# Fitting a helical minibinder to a SnoaL-like protein

How does a binder grip a surface with few large side chains to hold? This site, on a SnoaL-like domain-containing protein from Actinomycetes, combines an alanine-rich helix, several leucines and a polar loop of asparagine and glutamate. A partner must cover nonpolar surface while accommodating groups that would otherwise hydrogen-bond to water.

Target sequence: MNHERMVREMCAAVDAGEAEAFAAWFADDATYVFANNEPLIGRAAITAATAGATAALPWVRHTVDQIAPVGEDQLFCRFTIETESPAGKPLVLPCVTVIRLADEKVVDYRVHTDLTPALDRSGSAG

The binder has 79 residues and meets the site with two helices.

Starting sequence: SERRRRVLNMLKTMNKMLRRLVKRYRRSPPGSPAARENRFMLEFMARSFRRFFARYKGALLPKDARDLMEEFERIMAKA

Backbone model:
Amino acid sequence: MNHERMVREMCAAVDAGEAEAFAAWFADDATYVFANNEPLIGRAAITAATAGATAALPWVRHTVDQIAPVGEDQLFCRFTIETESPAGKPLVLPCVTVIRLADEKVVDYRVHTDLTPALDRSGSAG
Amino acid sequence: SERRRRVLNMLKTMNKMLRRLVKRYRRSPPGSPAARENRFMLEFMARSFRRFFARYKGALLPKDARDLMEEFERIMAKA
């Protein structure tokens, strides 16, 4: 399996708002965790969350900064996420995503980032 | 149709997720860092629902769209 191609295609799917294409990389019962959220289990939940997130933002772009294999079945991915706050302020957010693979499918996908700036409706204090 | 079914299922799933987020928020100690974080995540998923609904509600039967939005409003009223 070409890990770099997989990661880049997953990011491109999210950026294009193609939630089903993103979720297709996952096993049927995969675990997805965003920041401190309760885990999402299964492809249906992952698809819905991805579709909702892309609808909630005017746009999003992932830059793949680094893909570091760890052991036989994990990838530590460093991303730069660009988007806008609800007030229209440009945001650049660092992200680490840890991906665990089994049988050429993603079985665990954990996103470590601080989403707080993307939720700030305030146009005043930074 | 298949498009109608997909949109319906996504919105039903979002409401299920919102129910869990509201429960998690309500269990958080008032004024705690956990309460603030859970509130932020709840508001993000609520925005996700509203924006997705607005964009794709045309694919739904009018009754289904109405039922989904009424459920969403009932869920958010508990927050």

All effects on binding described here, and the structures behind them, are computed predictions rather than laboratory measurements. Each variant is made from the incumbent, the best design so far, and compared with it. Only a mutation that improves on the incumbent is carried forward.

## 1. R24L

What happens when leucine replaces Arg24 in the binder's first helix?

Prediction: R24L is predicted to weaken binding. Arginine hydrogen-bonds to the backbone of target Asn36 and rests against Asn37 and Glu38, whereas the variant cannot be placed reliably. A shorter, nonpolar side chain probably suits this polar loop poorly.

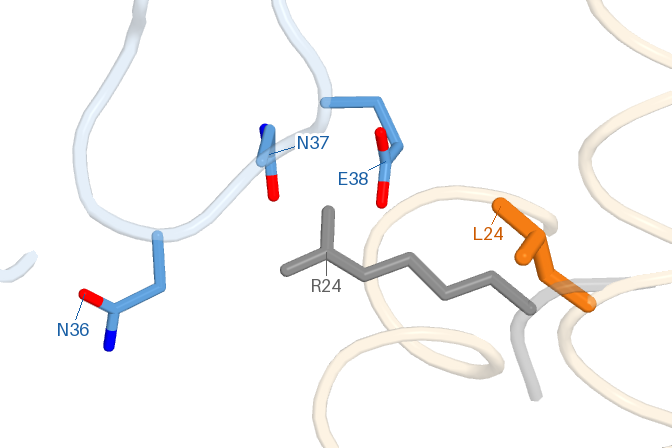
R24L, with the old side chain in gray, the new one in orange, and target Asn36, Asn37 and Glu38 in blue. Dashes in these pictures mark polar contacts in a single prediction; some don't hold up in repeat predictions, and the text doesn't count them.

## 2. F44V

How does valine fare in place of Phe44, in the binder's second helix?

Prediction: Predicted binding is reduced. The phenylalanine ring lies among target Ala53, Ala56, Leu57, Leu115 and Leu119. The variant's pose is uncertain, but valine is likely too small to span this hydrophobic patch.

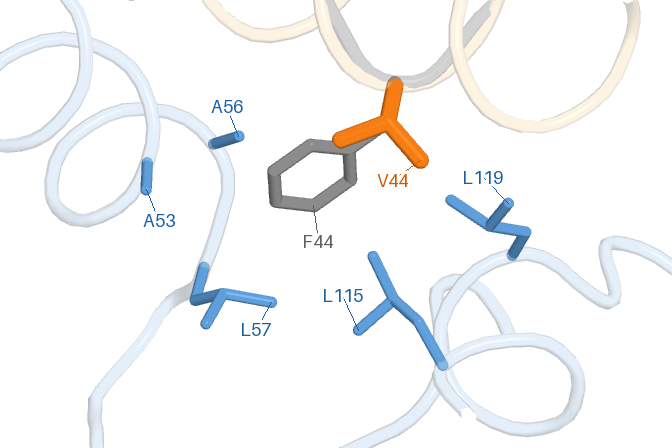
F44V laid onto the incumbent's pose, with target Ala53, Ala56, Leu57, Leu115 and Leu119.

## 3. L21Y

What follows from changing Leu21, in the binder's first helix, to tyrosine?

Prediction: The mutation is expected to weaken binding. Leucine only grazes target Asn37, and no dependable pose emerges with tyrosine. The ring may be hard to accommodate, though so slight a contact explains little.

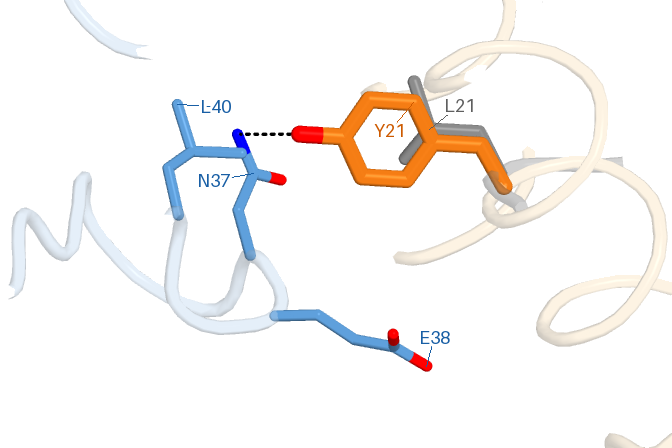
L21Y beside target Asn37, Glu38 and Leu40.

## 4. R24K

How does lysine compare with arginine at binder position 24?

Prediction: Predicted binding is essentially unchanged, so Arg24 stays. Lysine still touches target Glu38 but loses the Asn36 hydrogen bond and the Asn37 contact. Taken with R24L, this suggests that a long, positive side chain matters more than that particular bond.

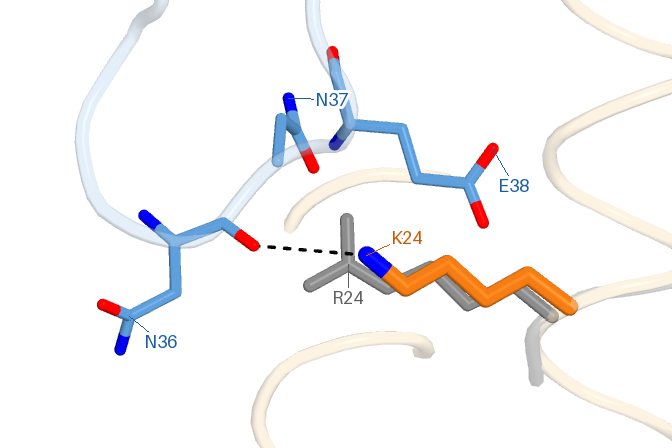
R24K beside target Asn36, Asn37 and Glu38.

## 5. M17A

What is the effect of alanine in place of Met17, in the binder's first helix?

Prediction: M17A is predicted to weaken binding greatly. Methionine reaches target Leu40 and Ala49, and with alanine the binder has no well-defined placement. A lone methyl group presumably leaves that nonpolar space unfilled.

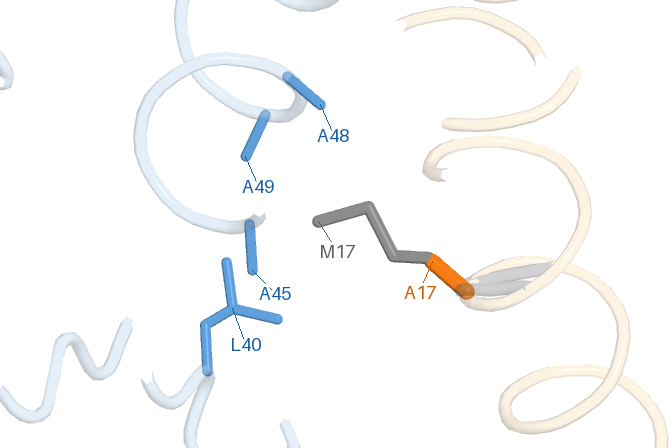
M17A laid onto the incumbent's pose, with target Leu40, Ala45, Ala48 and Ala49.

## 6. R51E

What does reversing the charge of Arg51, in the binder's second helix, do?

Prediction: Glutamate reduces predicted binding. Arginine leans on target Ala55, while the variant's arrangement is unresolved. Arg51 has no salt bridge to lose, so the contacts do not show whether charge is the cause.

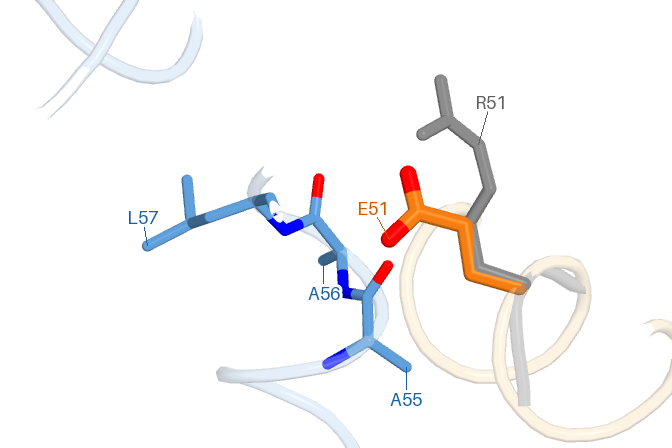
R51E laid onto the incumbent's pose, with target Ala55, Ala56 and Leu57.

## 7. M10I

How does isoleucine fare in place of Met10, in the binder's first helix?

Prediction: M10I is predicted to strengthen binding, and this variant becomes the incumbent. Methionine touches target Glu20 and Ala51. Isoleucine keeps Ala51 and exchanges Glu20 for Thr47 and Ala48. Its compact, branched shape plausibly fits the small side chains of the target helix better, with less flexibility to lose on binding.

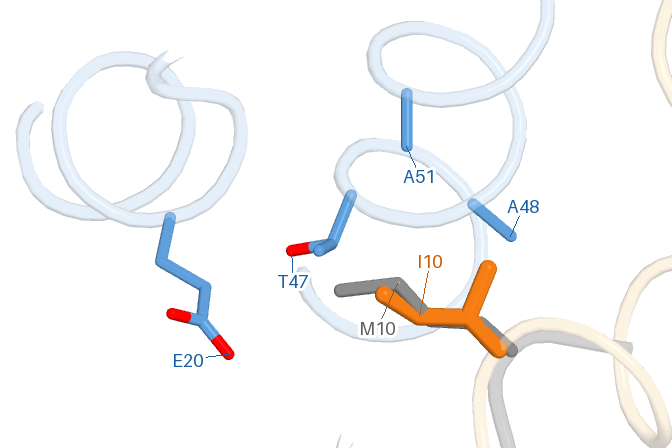
M10I with target Glu20, Thr47, Ala48 and Ala51.

## 8. T13N

What happens when binder Thr13, a helical turn from Ile10, becomes asparagine?

Prediction: Predicted binding is reduced. Threonine sits against target Ala48, whereas asparagine meets Ala44 instead. A polar amide is probably a poorer partner for these alanines than threonine, which offers a methyl group.

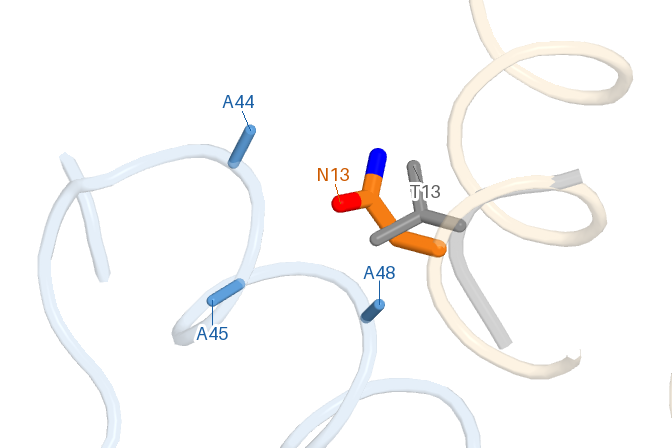
T13N with target Ala44, Ala45 and Ala48.

## 9. F52V

What follows when valine replaces Phe52 in the binder's second helix?

Prediction: Predicted binding is sharply reduced. In the incumbent the ring covers target Ala51, and the variant yields no trustworthy pose. Valine may fall short of the target helix, or the ring may also support the binder's own fold.

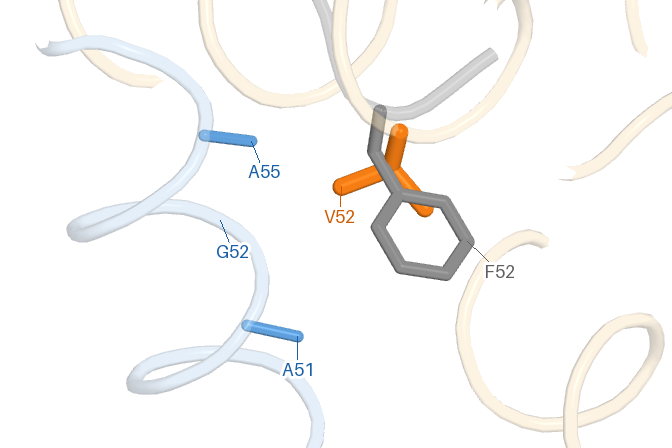
F52V with target Ala51, Gly52 and Ala55.

## 10. M17R

How does the binder respond to arginine at position 17?

Prediction: M17R is expected to weaken binding severely. Methionine's partners, target Leu40 and Ala49, are both nonpolar. The variant cannot be positioned with confidence, but burying a charge among them would likely be costly, even with ample reach.

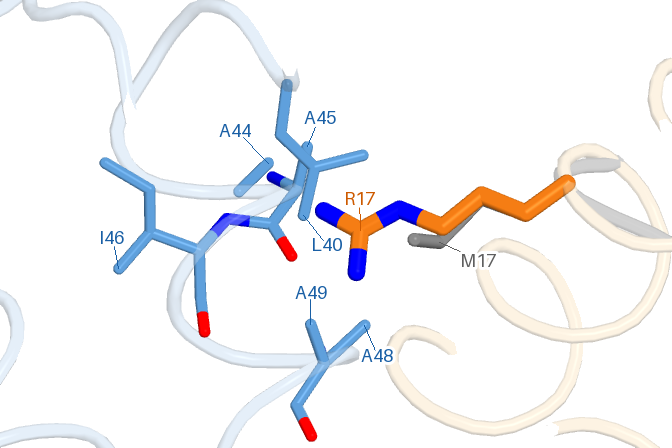
M17R laid onto the incumbent's pose, with target residues including Leu40, Ala45, Ala48 and Ala49.

## 11. F40A

What does alanine do in place of Phe40, in the binder's second helix?

Prediction: It greatly reduces predicted binding. Phenylalanine lies against target Thr116 and Leu119, and without the ring the modelled complex is uncertain. Alanine presumably covers too little of this target helix.

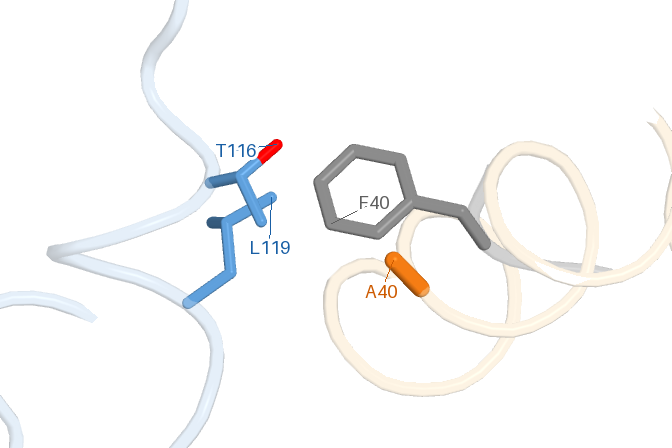
F40A with target Thr116 and Leu119.

## 12. R51V

How does valine compare with arginine at binder position 51?

Prediction: R51V is predicted to weaken binding. Both side chains touch target Ala55, so the contacts leave the loss unexplained. Since glutamate also fares worse, arginine's length or positive charge may contribute.

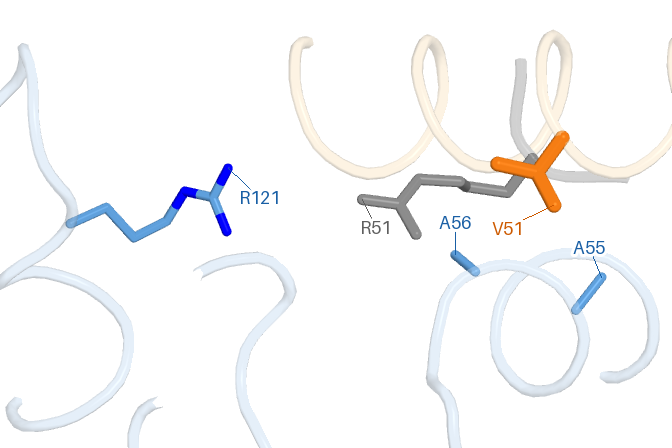
R51V with target Ala55, Ala56 and Arg121.

## 13. F44Y

What is the effect of adding a hydroxyl to binder Phe44, making it tyrosine?

Prediction: Predicted binding is greatly reduced. The incumbent's ring nestles among target Ala53, Ala56, Leu115 and Leu119, while the variant has no reliable pose. The hydroxyl may crowd this patch or be buried without a partner. Together with F44V, this points to a need for both size and nonpolar character.

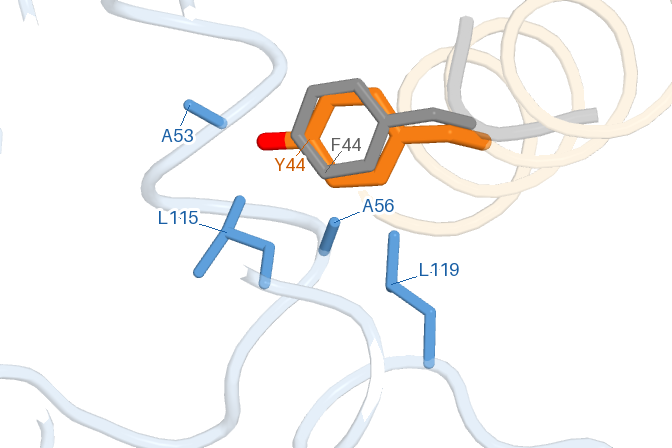
F44Y with target Ala53, Ala56, Leu115 and Leu119.

## 14. S48L

What happens when Ser48, in the binder's second helix, becomes leucine?

Prediction: S48L is predicted to weaken binding substantially. Serine lies against target Gly52 and hydrogen-bonds to its backbone. The variant's placement is unclear, but leucine's side chain cannot make that bond, and its bulk probably prevents the close approach that glycine allows.

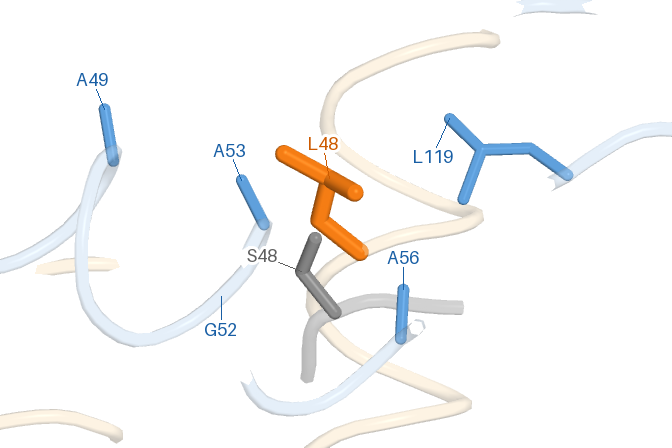
S48L with target Ala49, Gly52, Ala53, Ala56 and Leu119.

## 15. M17W

How does tryptophan fare at binder position 17?

Prediction: A large reduction in binding is predicted. Methionine fits against target Leu40 and Ala49, whereas tryptophan gives no convincing complex. The rigid double ring is likely too bulky, which suggests that hydrophobicity alone is insufficient here.

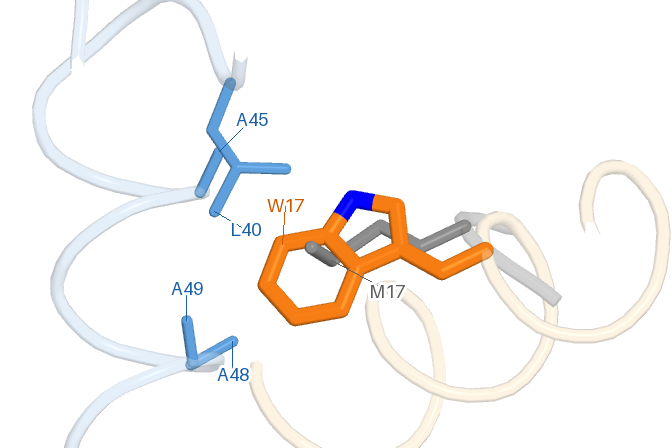
M17W with target Leu40, Ala45, Ala48 and Ala49.

## 16. E37Y

What follows from changing Glu37, in the binder's second helix, to tyrosine?

Prediction: Predicted binding is greatly improved, and E37Y joins M10I in the incumbent. Glutamate touches only target Asn36. Tyrosine hydrogen-bonds to the Asn36 backbone and to Asn37, lies against both, and reaches target Leu115 and Leu119. It seems suited to this boundary, offering a hydroxyl to the polar loop and a ring to the leucines.

Other contacts shift too. Binder Arg20 regains a salt bridge with target Glu38, binder Phe40 meets target Ala118, and binder Arg47 meets target Pro86. Binder Phe44 gives up target Leu119.

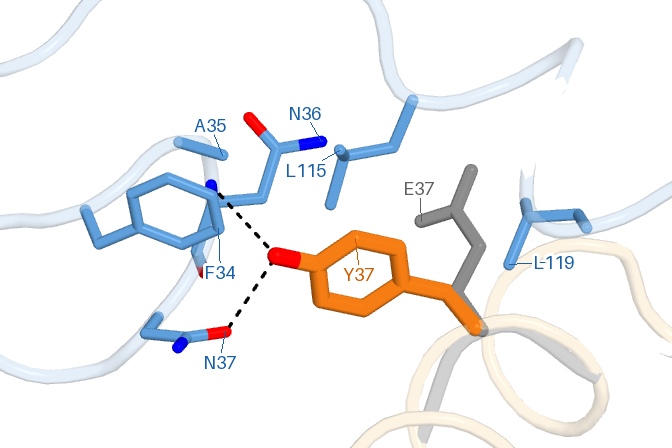
E37Y, with the old binder laid onto the new pose, beside target residues including Asn36, Asn37, Leu115 and Leu119.

## 17. M17L

What does leucine do at binder position 17?

Prediction: Predicted binding is about the same, and Met17 stays. Methionine now contacts target Leu40, Ala45 and Ala48. Leucine keeps only Leu40, while binder Arg20 gains a hydrogen bond to the backbone of target Pro39. Set beside alanine, arginine and tryptophan, this suggests that the position needs a medium-sized hydrophobic side chain.

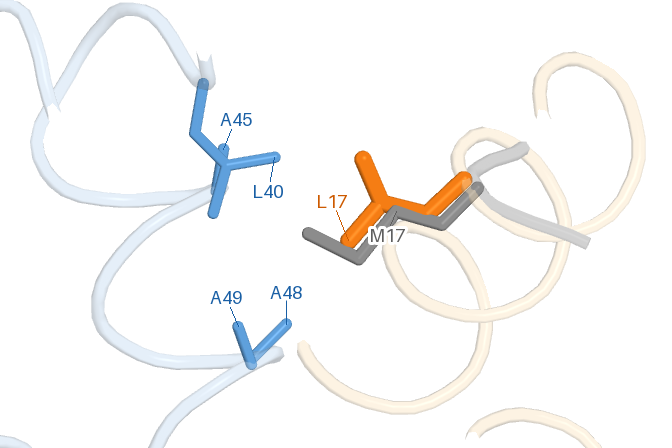
M17L with target Leu40, Ala45, Ala48 and Ala49.

## 18. R20S

What happens when serine replaces Arg20 in the binder's first helix?

Prediction: The mutation leaves predicted binding roughly level and is not kept. The salt bridge to target Glu38 disappears, and serine makes no lasting contact with the target. Binder Arg24 forms its own salt bridge with Glu38, which may compensate.

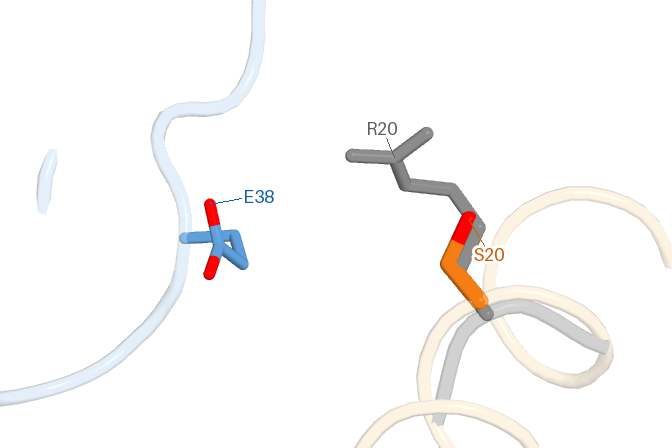
R20S beside target Glu38.

## 19. T13I

How does isoleucine compare with threonine at binder position 13?

Prediction: Predicted binding is effectively unchanged, so Thr13 remains. Isoleucine keeps target Ala48 and adds Ala44, but binder Ile10 loses target Thr47 and Ala51. The gain at one position may be cancelled by the loss a turn away.

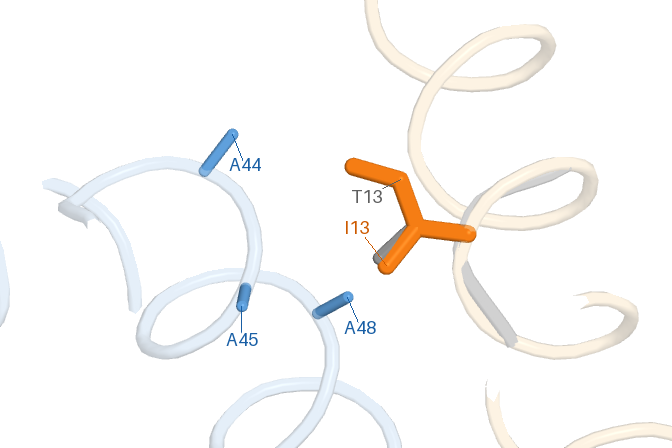
T13I with target Ala44, Ala45 and Ala48.

## What this target wants from a binder

The best design carries M10I and E37Y. It is predicted to bind far better than the starting design, and its interface is modelled with confidence.

Final sequence: SERRRRVLNILKTMNKMLRRLVKRYRRSPPGSPAARYNRFMLEFMARSFRRFFARYKGALLPKDARDLMEEFERIMAKA

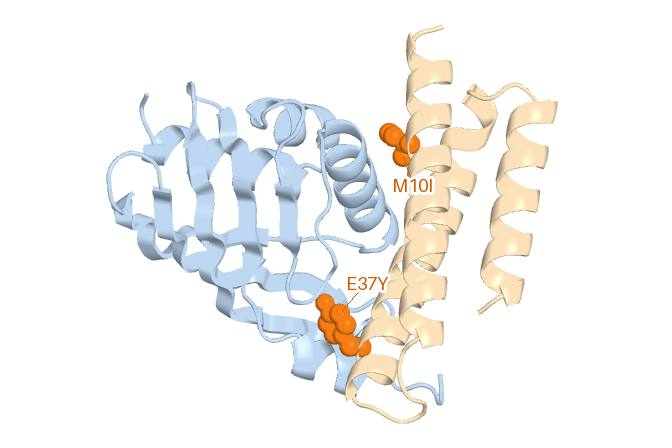
The whole final complex, with the target in pale blue, the binder in pale orange, and binder Ile10 and Tyr37 as orange spheres.

Along the binder's first helix, the predictions favor moderately sized, largely nonpolar side chains facing the target's alanine-rich helix and Leu40: isoleucine at 10, threonine or isoleucine at 13, and methionine or leucine at 17. Near target Glu38 they favor arginine or lysine at binder position 24, while the salt bridge from Arg20 appears dispensable when Arg24 can take it over.

On the second helix, the predictions favor phenylalanine at 40, 44 and 52 to cover the target's alanines and leucines, a small serine at 48 against target Gly52, and arginine at 51. The largest predicted gain comes from tyrosine at 37, which links the target's asparagine loop to its Leu115 and Leu119.

The predictions disfavor shrinking those phenylalanines, adding a hydroxyl at 44, and adding bulk at 21 or 48. They also count against a tiny, charged or oversized side chain at 17, asparagine at 13, leucine at 24, and glutamate or valine at 51. Overall, they favor nonpolar side chains closely matched to the available space, with polar groups placed where the target's loop or backbone can pair with them.